# Computational redesign of a minibinder against a DUF2846 domain-containing protein

The target is a DUF2846 domain-containing protein from Pseudomonas proteolytica.

Target sequence: MHTRIKMLGAAIGFAFLTGCASVPMGAPDADAKLKTFSAPPQDQAGLYIYRDSFAGQGLKKTVTVDGKTIGETANRVYFYRLVNAGSHTIGTESEFSDNVINLVAVGGKNYYIRQSIRMGVFVGGASLTVVPEAVGQAHLQKCELAASR

Starting design, a 75-residue minibinder and the first template: DFLRFQLERIRRIRRMIEHKLAVTEEQLAVNAQAGEGEAVEIERERLERHYARLRRLLRMARFQERVLIRLIRAQ

The complexes described here are computer models, and each judgement about binding is drawn from those models, not from any experiment.

## K68 and the strands beside it

The first variant carries three swaps on the binder's second helix: E38K, I42L and E48L. Its predicted binding is weaker than the template's, so none of them is kept. In the template, E38 forms a salt bridge with the target's K68, and K38 makes no lasting contact in its place. A likely reason is charge, since lysine sets a positive group against another positive group. L42 still rests on K68 but loses the target's G67, which I42 also touches. Position 48 contacts nothing before or after, while the unchanged E45 loses its salt bridge to the target's R149.

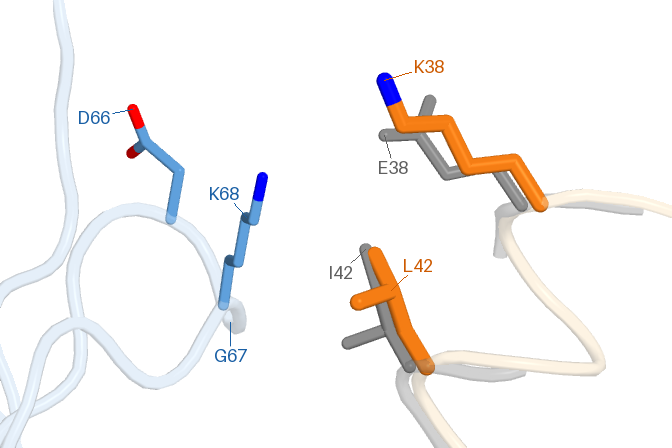
Close-up of I42L and E38K, with old side chains in gray, new ones in orange, and the target's D66, G67 and K68 in blue. Here and below, any dashes link polar atoms that lie close in one sampled model; the text goes by what most predictions agree on, which may be fewer bonds.

The next variant combines E36F, in the loop before helix 2, with R49L and Q64M on that helix. It is a poorer predicted binder than the template, which stays unchanged. R49 lies against the target's T62 and forms a salt bridge with its D98; L49 manages only a glancing touch on T69. Leucine has no charge to offer D98, which probably counts against it. M64 contacts the target's F122 more lightly than Q64 does, and position 36 touches nothing in either form. Elsewhere, the binder's K20 gains contact with F96, and R53 gains a salt bridge to E93 but no longer packs against S97. These gains do not rescue the variant.

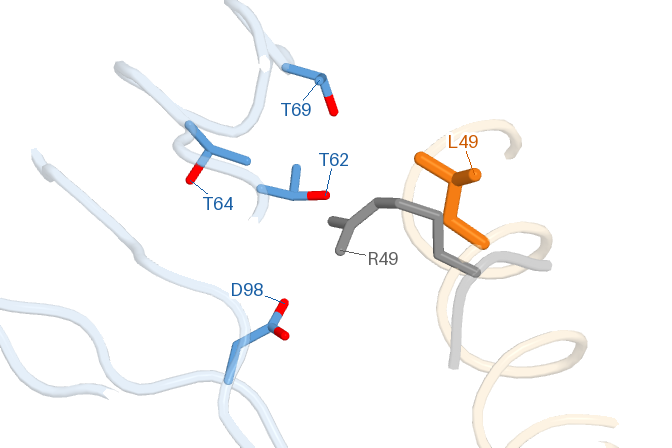
Close-up of R49L with the target's T62, T64, T69 and D98.

## The E93–D98 stretch and F122

F2W, near the start of helix 1, is now tried with H50L and Q64T on helix 2. This variant scores above the template, and all three swaps carry forward. The direct contacts say little about why. W2 touches nothing, as F2 does; L50 brushes the target's F96 and S97 just as H50 does; and T64 has a lighter hold on F122 than Q64. The visible gains are at unchanged binder residues: K20 reaches F96, while R53 adds a salt bridge to E93 and a hydrogen bond to the backbone of S94, giving up its packing on S97. Similar shifts at K20 and R53 accompany the previous, weaker variant, so they cannot be the whole explanation, and no single swap can be credited.

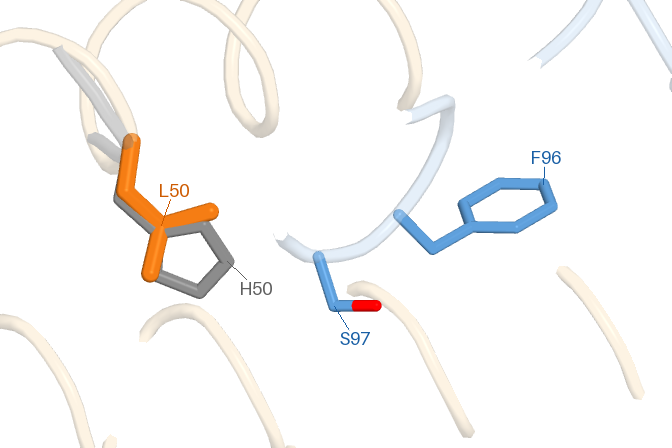
Close-up of H50L with the target's F96 and S97.

With that template in place, M16V on helix 1 joins L57F and M60Y on helix 2. The combination is expected to hurt binding badly, and the template stands. M16 packs against the target's F96, L57 covers E95, F96 and F122, and M60 rests on F122. For the variant, the model reaches no trustworthy arrangement of the two chains, so its new contacts cannot be read. One possible reason is size: phenylalanine and tyrosine are bulkier than the side chains they replace and may crowd this surface.

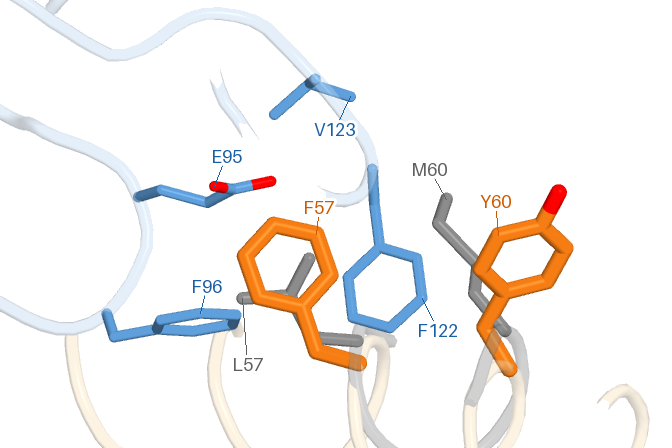
Close-up of L57F and M60Y with the target's E95, F96, F122 and V123.

The following variant makes three swaps on helix 2: R46E, L50V and R53F. Predicted binding is far weaker, and the swaps are dropped. R53 is the template's busiest residue. It forms salt bridges with the target's E93 and D98, packs on E93, and hydrogen-bonds to the backbone of S94, E95 and S97. Phenylalanine has no charge with which to replace those salt bridges, a probable cause of the loss. R46 and L50 make only light contacts in the template, at D98 and at F96 and S97 respectively. The variant's own pose is too uncertain to interpret.

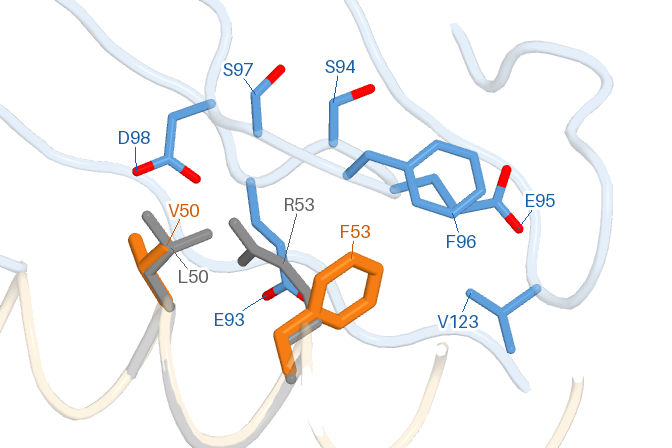
Close-up of R53F and L50V, with the variant laid onto the template's pose, and the target's E93, S94, E95, F96, S97, D98 and V123.

M16Q on helix 1 is then combined with L50A and A61M on helix 2. This variant is also expected to reduce affinity by a wide margin, and the template is retained. M16 lies on the target's F96, L50 skims F96 and S97, and A61 sits against F122. The predicted complex is again unreliable. Methionine is much larger than alanine, so crowding at position 61 is a plausible factor, though the swaps at 16 and 50 may contribute as much.

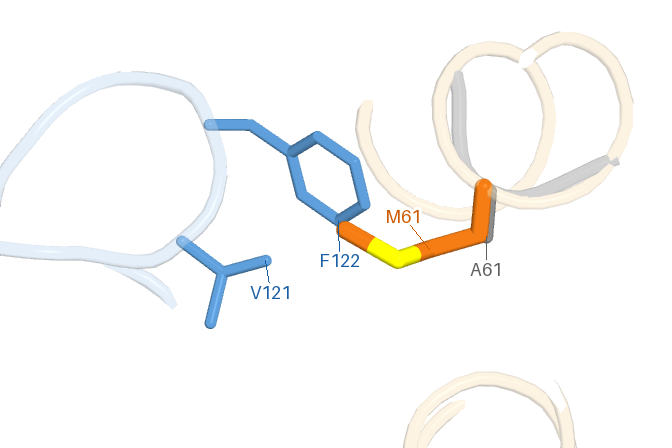
Close-up of A61M, with the variant laid onto the template's pose, and the target's V121 and F122.

## From V121 back to K68

Two swaps come next, I13V on helix 1 and R49I on helix 2. The pair scores below the template and is not adopted. I13 touches the target's F96 and V121, whereas the smaller V13 keeps only V121. R49, which in this template packs on T62 and hydrogen-bonds to T69, gives way to an isoleucine with no lasting contact. Isoleucine cannot make arginine's polar contacts, which probably matters here. Other binder residues lose ground too: E38 stops packing on K68, E45 loses its salt bridge to R149, and R53 loses its hydrogen bond to the backbone of E95.

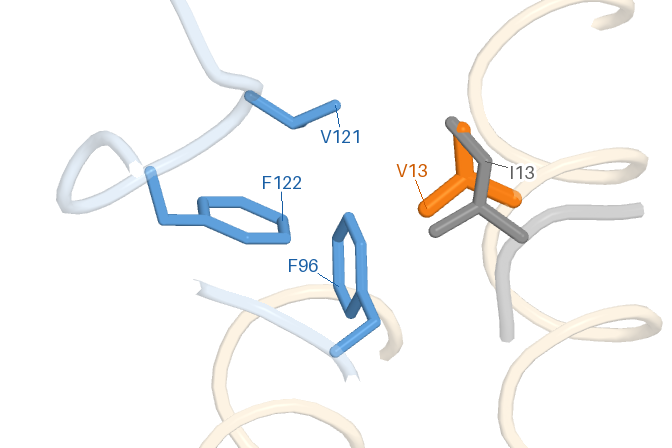
Close-up of I13V with the target's F96, V121 and F122.

E38W, R49G and A61M, all on helix 2, make up the next variant. Its predicted binding is much weaker, leaving the template as it is. E38 both packs on the target's K68 and pairs with its charge. Tryptophan offers a large surface but no negative charge, a likely handicap opposite a lysine. R49G also removes the side chain that reaches T62 and T69, and A61M again enlarges the residue facing F122. With no dependable pose, these effects cannot be separated.

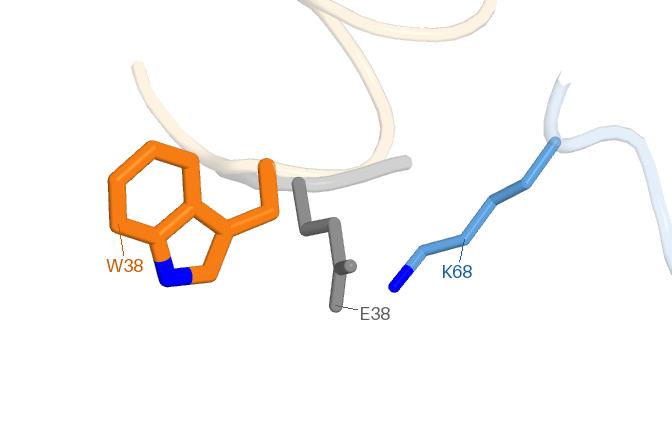
Close-up of E38W, with the variant laid onto the template's pose, and the target's K68.

## The acidic pair E93 and D98

Another helix 2 variant brings together E45G, R53Q and A61E. It is a far poorer predicted binder, and the template does not change. Glutamine is polar but uncharged, so Q53 cannot form the salt bridges that R53 makes with the target's E93 and D98, and this probably costs binding. E45G removes the partner of the target's R149, and A61E puts a larger, charged group where a small alanine meets F122. The modelled complex is not firm enough to show which loss weighs most.

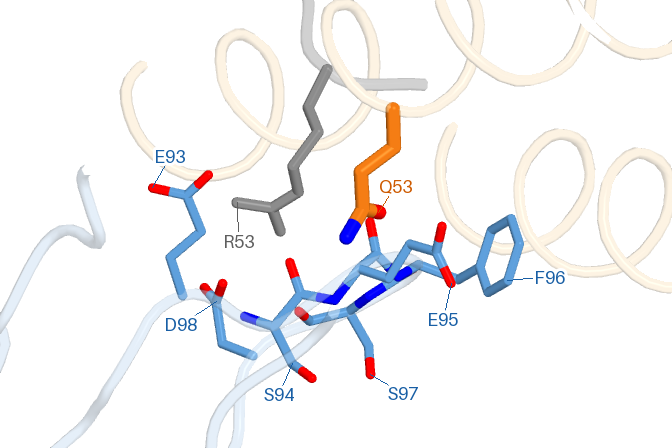
Close-up of R53Q, with the variant laid onto the template's pose, and the target's E93, S94, E95, F96, S97 and D98.

E45I, R53V and L57M follow, once more on helix 2. Together they are expected to hurt binding severely, and none is carried forward. Valine at 53 is short and nonpolar, so it too lacks the charge to pair with the target's E93 and D98, the most likely weakness. Position 45 loses its acid opposite R149. L57M trades one nonpolar side chain for another where L57 packs on E95, F96 and F122, but no credible pose shows how well M57 fits.

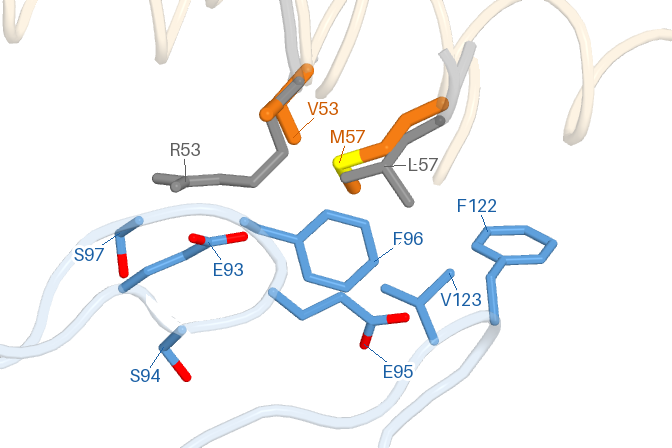
Close-up of R53V and L57M, with the variant laid onto the template's pose, and the target's E93, S94, E95, F96, S97, F122 and V123.

## The K68 corner

In the next variant, I10V and K20I on helix 1 accompany E38Q on helix 2. Predicted binding falls well below the template's, and the swaps are set aside. Glutamine is close to glutamate in size but carries no charge, so it cannot keep the salt bridge to the target's K68, which may explain part of the drop. I10 packs on F122 and K20 on F96 in the template; what V10 and I20 do instead is unclear, because the predicted pose is unreliable.

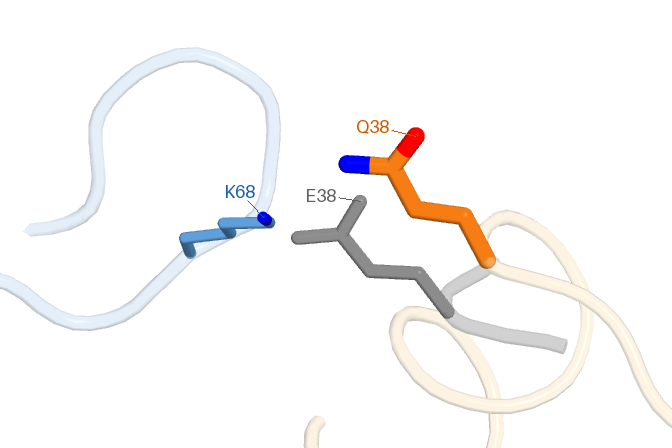
Close-up of E38Q with the target's K68.

E38V, E45K and L50K, all on helix 2, are tested together next. The variant scores far below the template, which remains in use. This time the contacts can be read. V38 makes no lasting contact with the target's K68, and K45 has none with R149. Both swaps remove a negative charge that faces a positive one, a probable source of the loss. K50 still grazes F96 but no longer S97. Nearby, R53 loses its hydrogen bonds to the backbone of S94 and S97, and L54 comes away from F96.

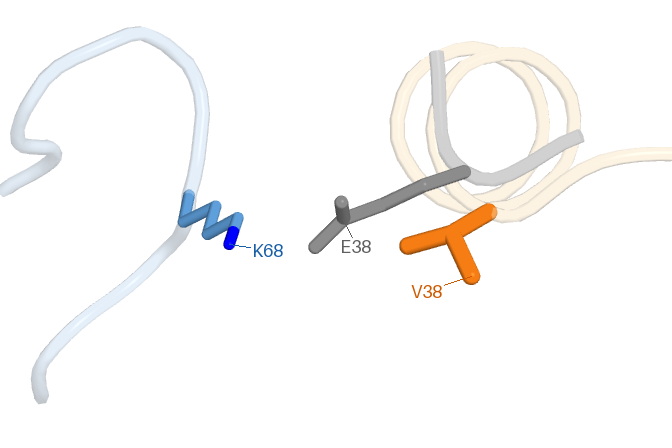
Close-up of E38V with the target's K68.

M16T on helix 1 now appears alongside E38Q and R46K on helix 2. The set is expected to reduce affinity greatly, so the template holds. Q38 still packs on the target's K68, but the salt bridge is gone, as expected for an uncharged side chain. T16 makes no firm contact where M16 packs on F96, and the unchanged K20 and L54 also leave F96. K46 touches D98 as lightly as R46 does in this template. A new hydrogen bond from E45 to T69 does not make up the difference.

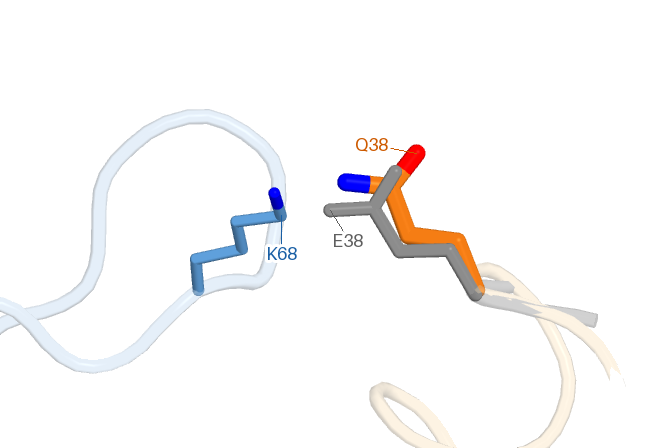
Close-up of E38Q, in the variant that also carries M16T and R46K, with the target's K68.

## E95, F96 and D98

The next variant pairs D1S, at the binder's N-terminus, with E41D and L57H on helix 2. It is expected to enhance affinity, and all three swaps join the template. H57 keeps the packing of L57 on the target's E95, F96 and F122 and adds a hydrogen bond to the backbone of E95. Histidine is both aromatic and polar, which may suit this mixed patch. Positions 1 and 41 touch nothing before or after. Around them, R46 now packs on D98 and forms a salt bridge with it, and L50 packs on S97. There are losses as well: I13 leaves F96, E45 releases R149, and R53 drops its bond to the backbone of E95. L57H has the clearest link to the improvement, but it is not tested alone.

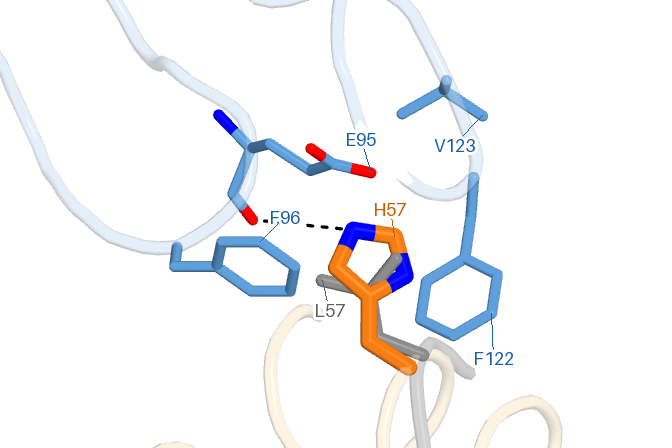
Close-up of L57H with the target's E95, F96, F122 and V123.

R46M, L54I and H57Y, on helix 2, are then applied to the updated template. Predicted binding is much weaker, and the template is kept. R46 holds the target's D98 by charge, and methionine cannot; that is a likely part of the cost. L54 packs on F96, and isoleucine changes its shape there. Tyrosine at 57 is also aromatic and polar, but it is larger than histidine. The model gives no dependable pose, so the three effects stay entangled.

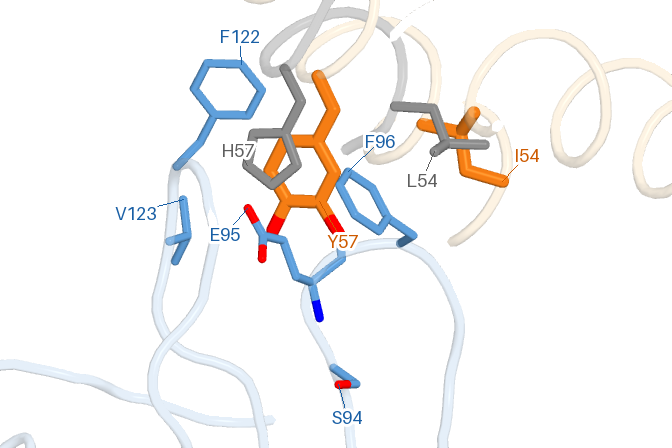
Close-up of H57Y and L54I with the target's S94, E95, F96, F122 and V123.

Two helix 2 swaps, I42V and R46K, form the following variant. It is a far poorer predicted binder, and neither swap is retained. V42 keeps the contacts of I42 with the target's G67 and K68, so the visible change lies at 46. There, R46 packs on D98 and forms a salt bridge, while K46 only grazes it. Lysine is positive too, which suggests that charge alone is not enough at this position, although a subtler effect of I42V remains possible.

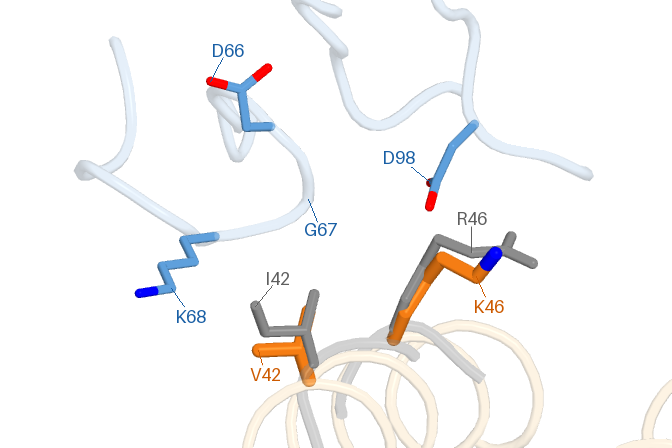
Close-up of I42V and R46K with the target's D66, G67, K68 and D98.

## F122 and S97

I10M and V30A, both on helix 1, are tried next. The variant scores above the template, and both swaps are carried forward. M10 packs on the target's F122 as I10 does, and position 30 touches nothing in either form. E38 keeps its salt bridge to K68 but no longer packs against it. The listed contacts therefore do not explain the gain. Methionine's longer, more flexible side chain may settle better on F122, but that is only a suggestion.

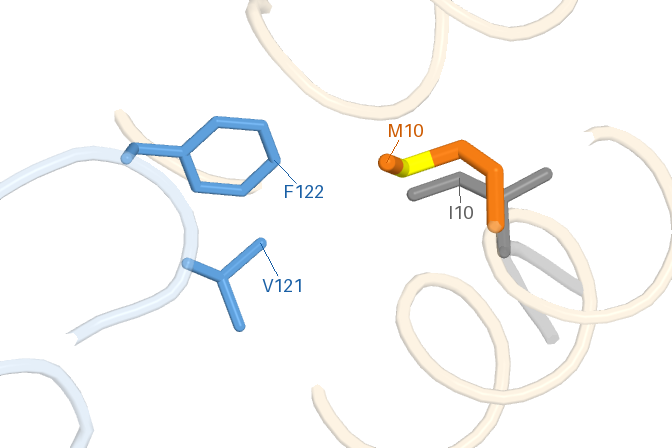
Close-up of I10M with the target's V121 and F122.

M16I on helix 1 and L50E on helix 2 make up another variant. It is expected to hurt binding strongly, and the template stays put. L50 packs on the target's S97, and M16 on F96. Glutamate replaces a nonpolar side chain with a charged one, a plausible drawback at 50. Isoleucine stays nonpolar at 16 but differs in shape from methionine. No reliable pose emerges to show which swap matters more.

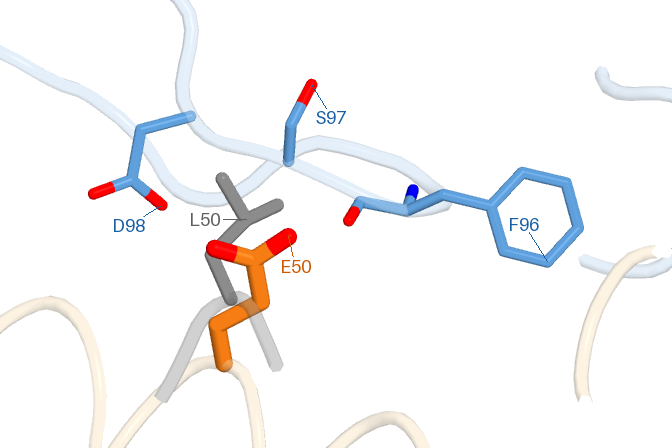
Close-up of L50E with the target's F96, S97 and D98.

## The resulting complex

The best design overall is the template that includes I10M and V30A. Relative to the starting design it also carries D1S, F2W, E41D, H50L, L57H and Q64T, and its predicted binding is far stronger.

Final design: SWLRFQLERMRRIRRMIEHKLAVTEEQLAANAQAGEGEAVDIERERLERLYARLRRHLRMARFTERVLIRLIRAQ

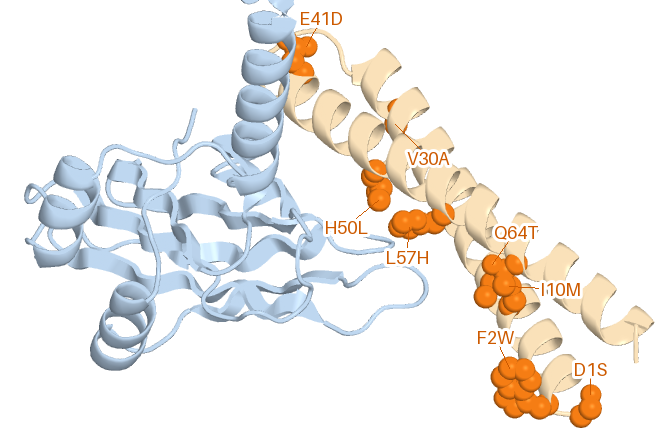
The whole final complex, with the target in pale blue, the binder in pale orange, and the side chains that differ from the starting design shown as orange spheres.

## What this target wants from a binder

The predictions favor a binder whose second helix matches the target's charges. Position 53 calls for arginine, which reaches both E93 and D98; phenylalanine, glutamine and valine all appear in much weaker variants. Arginine is also favored at 46, where lysine, methionine and glutamate fare badly. Position 38 favors glutamate opposite K68, and the lysine, tryptophan, glutamine and valine variants all fall short. Arginine at 49 outlasts leucine, isoleucine and glycine. By contrast, the salt bridge between E45 and R149 looks dispensable, since one improved variant loses it.

Around F96 and F122, the predictions favor close-fitting side chains. Methionine is retained at 16 over valine, glutamine, threonine and isoleucine, and also serves at 10. Alanine at 61 is preferred to methionine or glutamate, which hints at limited room. Histidine at 57 combines packing with a hydrogen bond, while phenylalanine, methionine and tyrosine there do poorly. Leucine suits 50 better than valine, alanine, lysine or glutamate.

What to avoid, then, is losing the charges that face K68, E93 and D98, or adding bulk beside F122. These swaps were nearly always tested in company, so each lesson about a single position remains an inference from predicted complexes.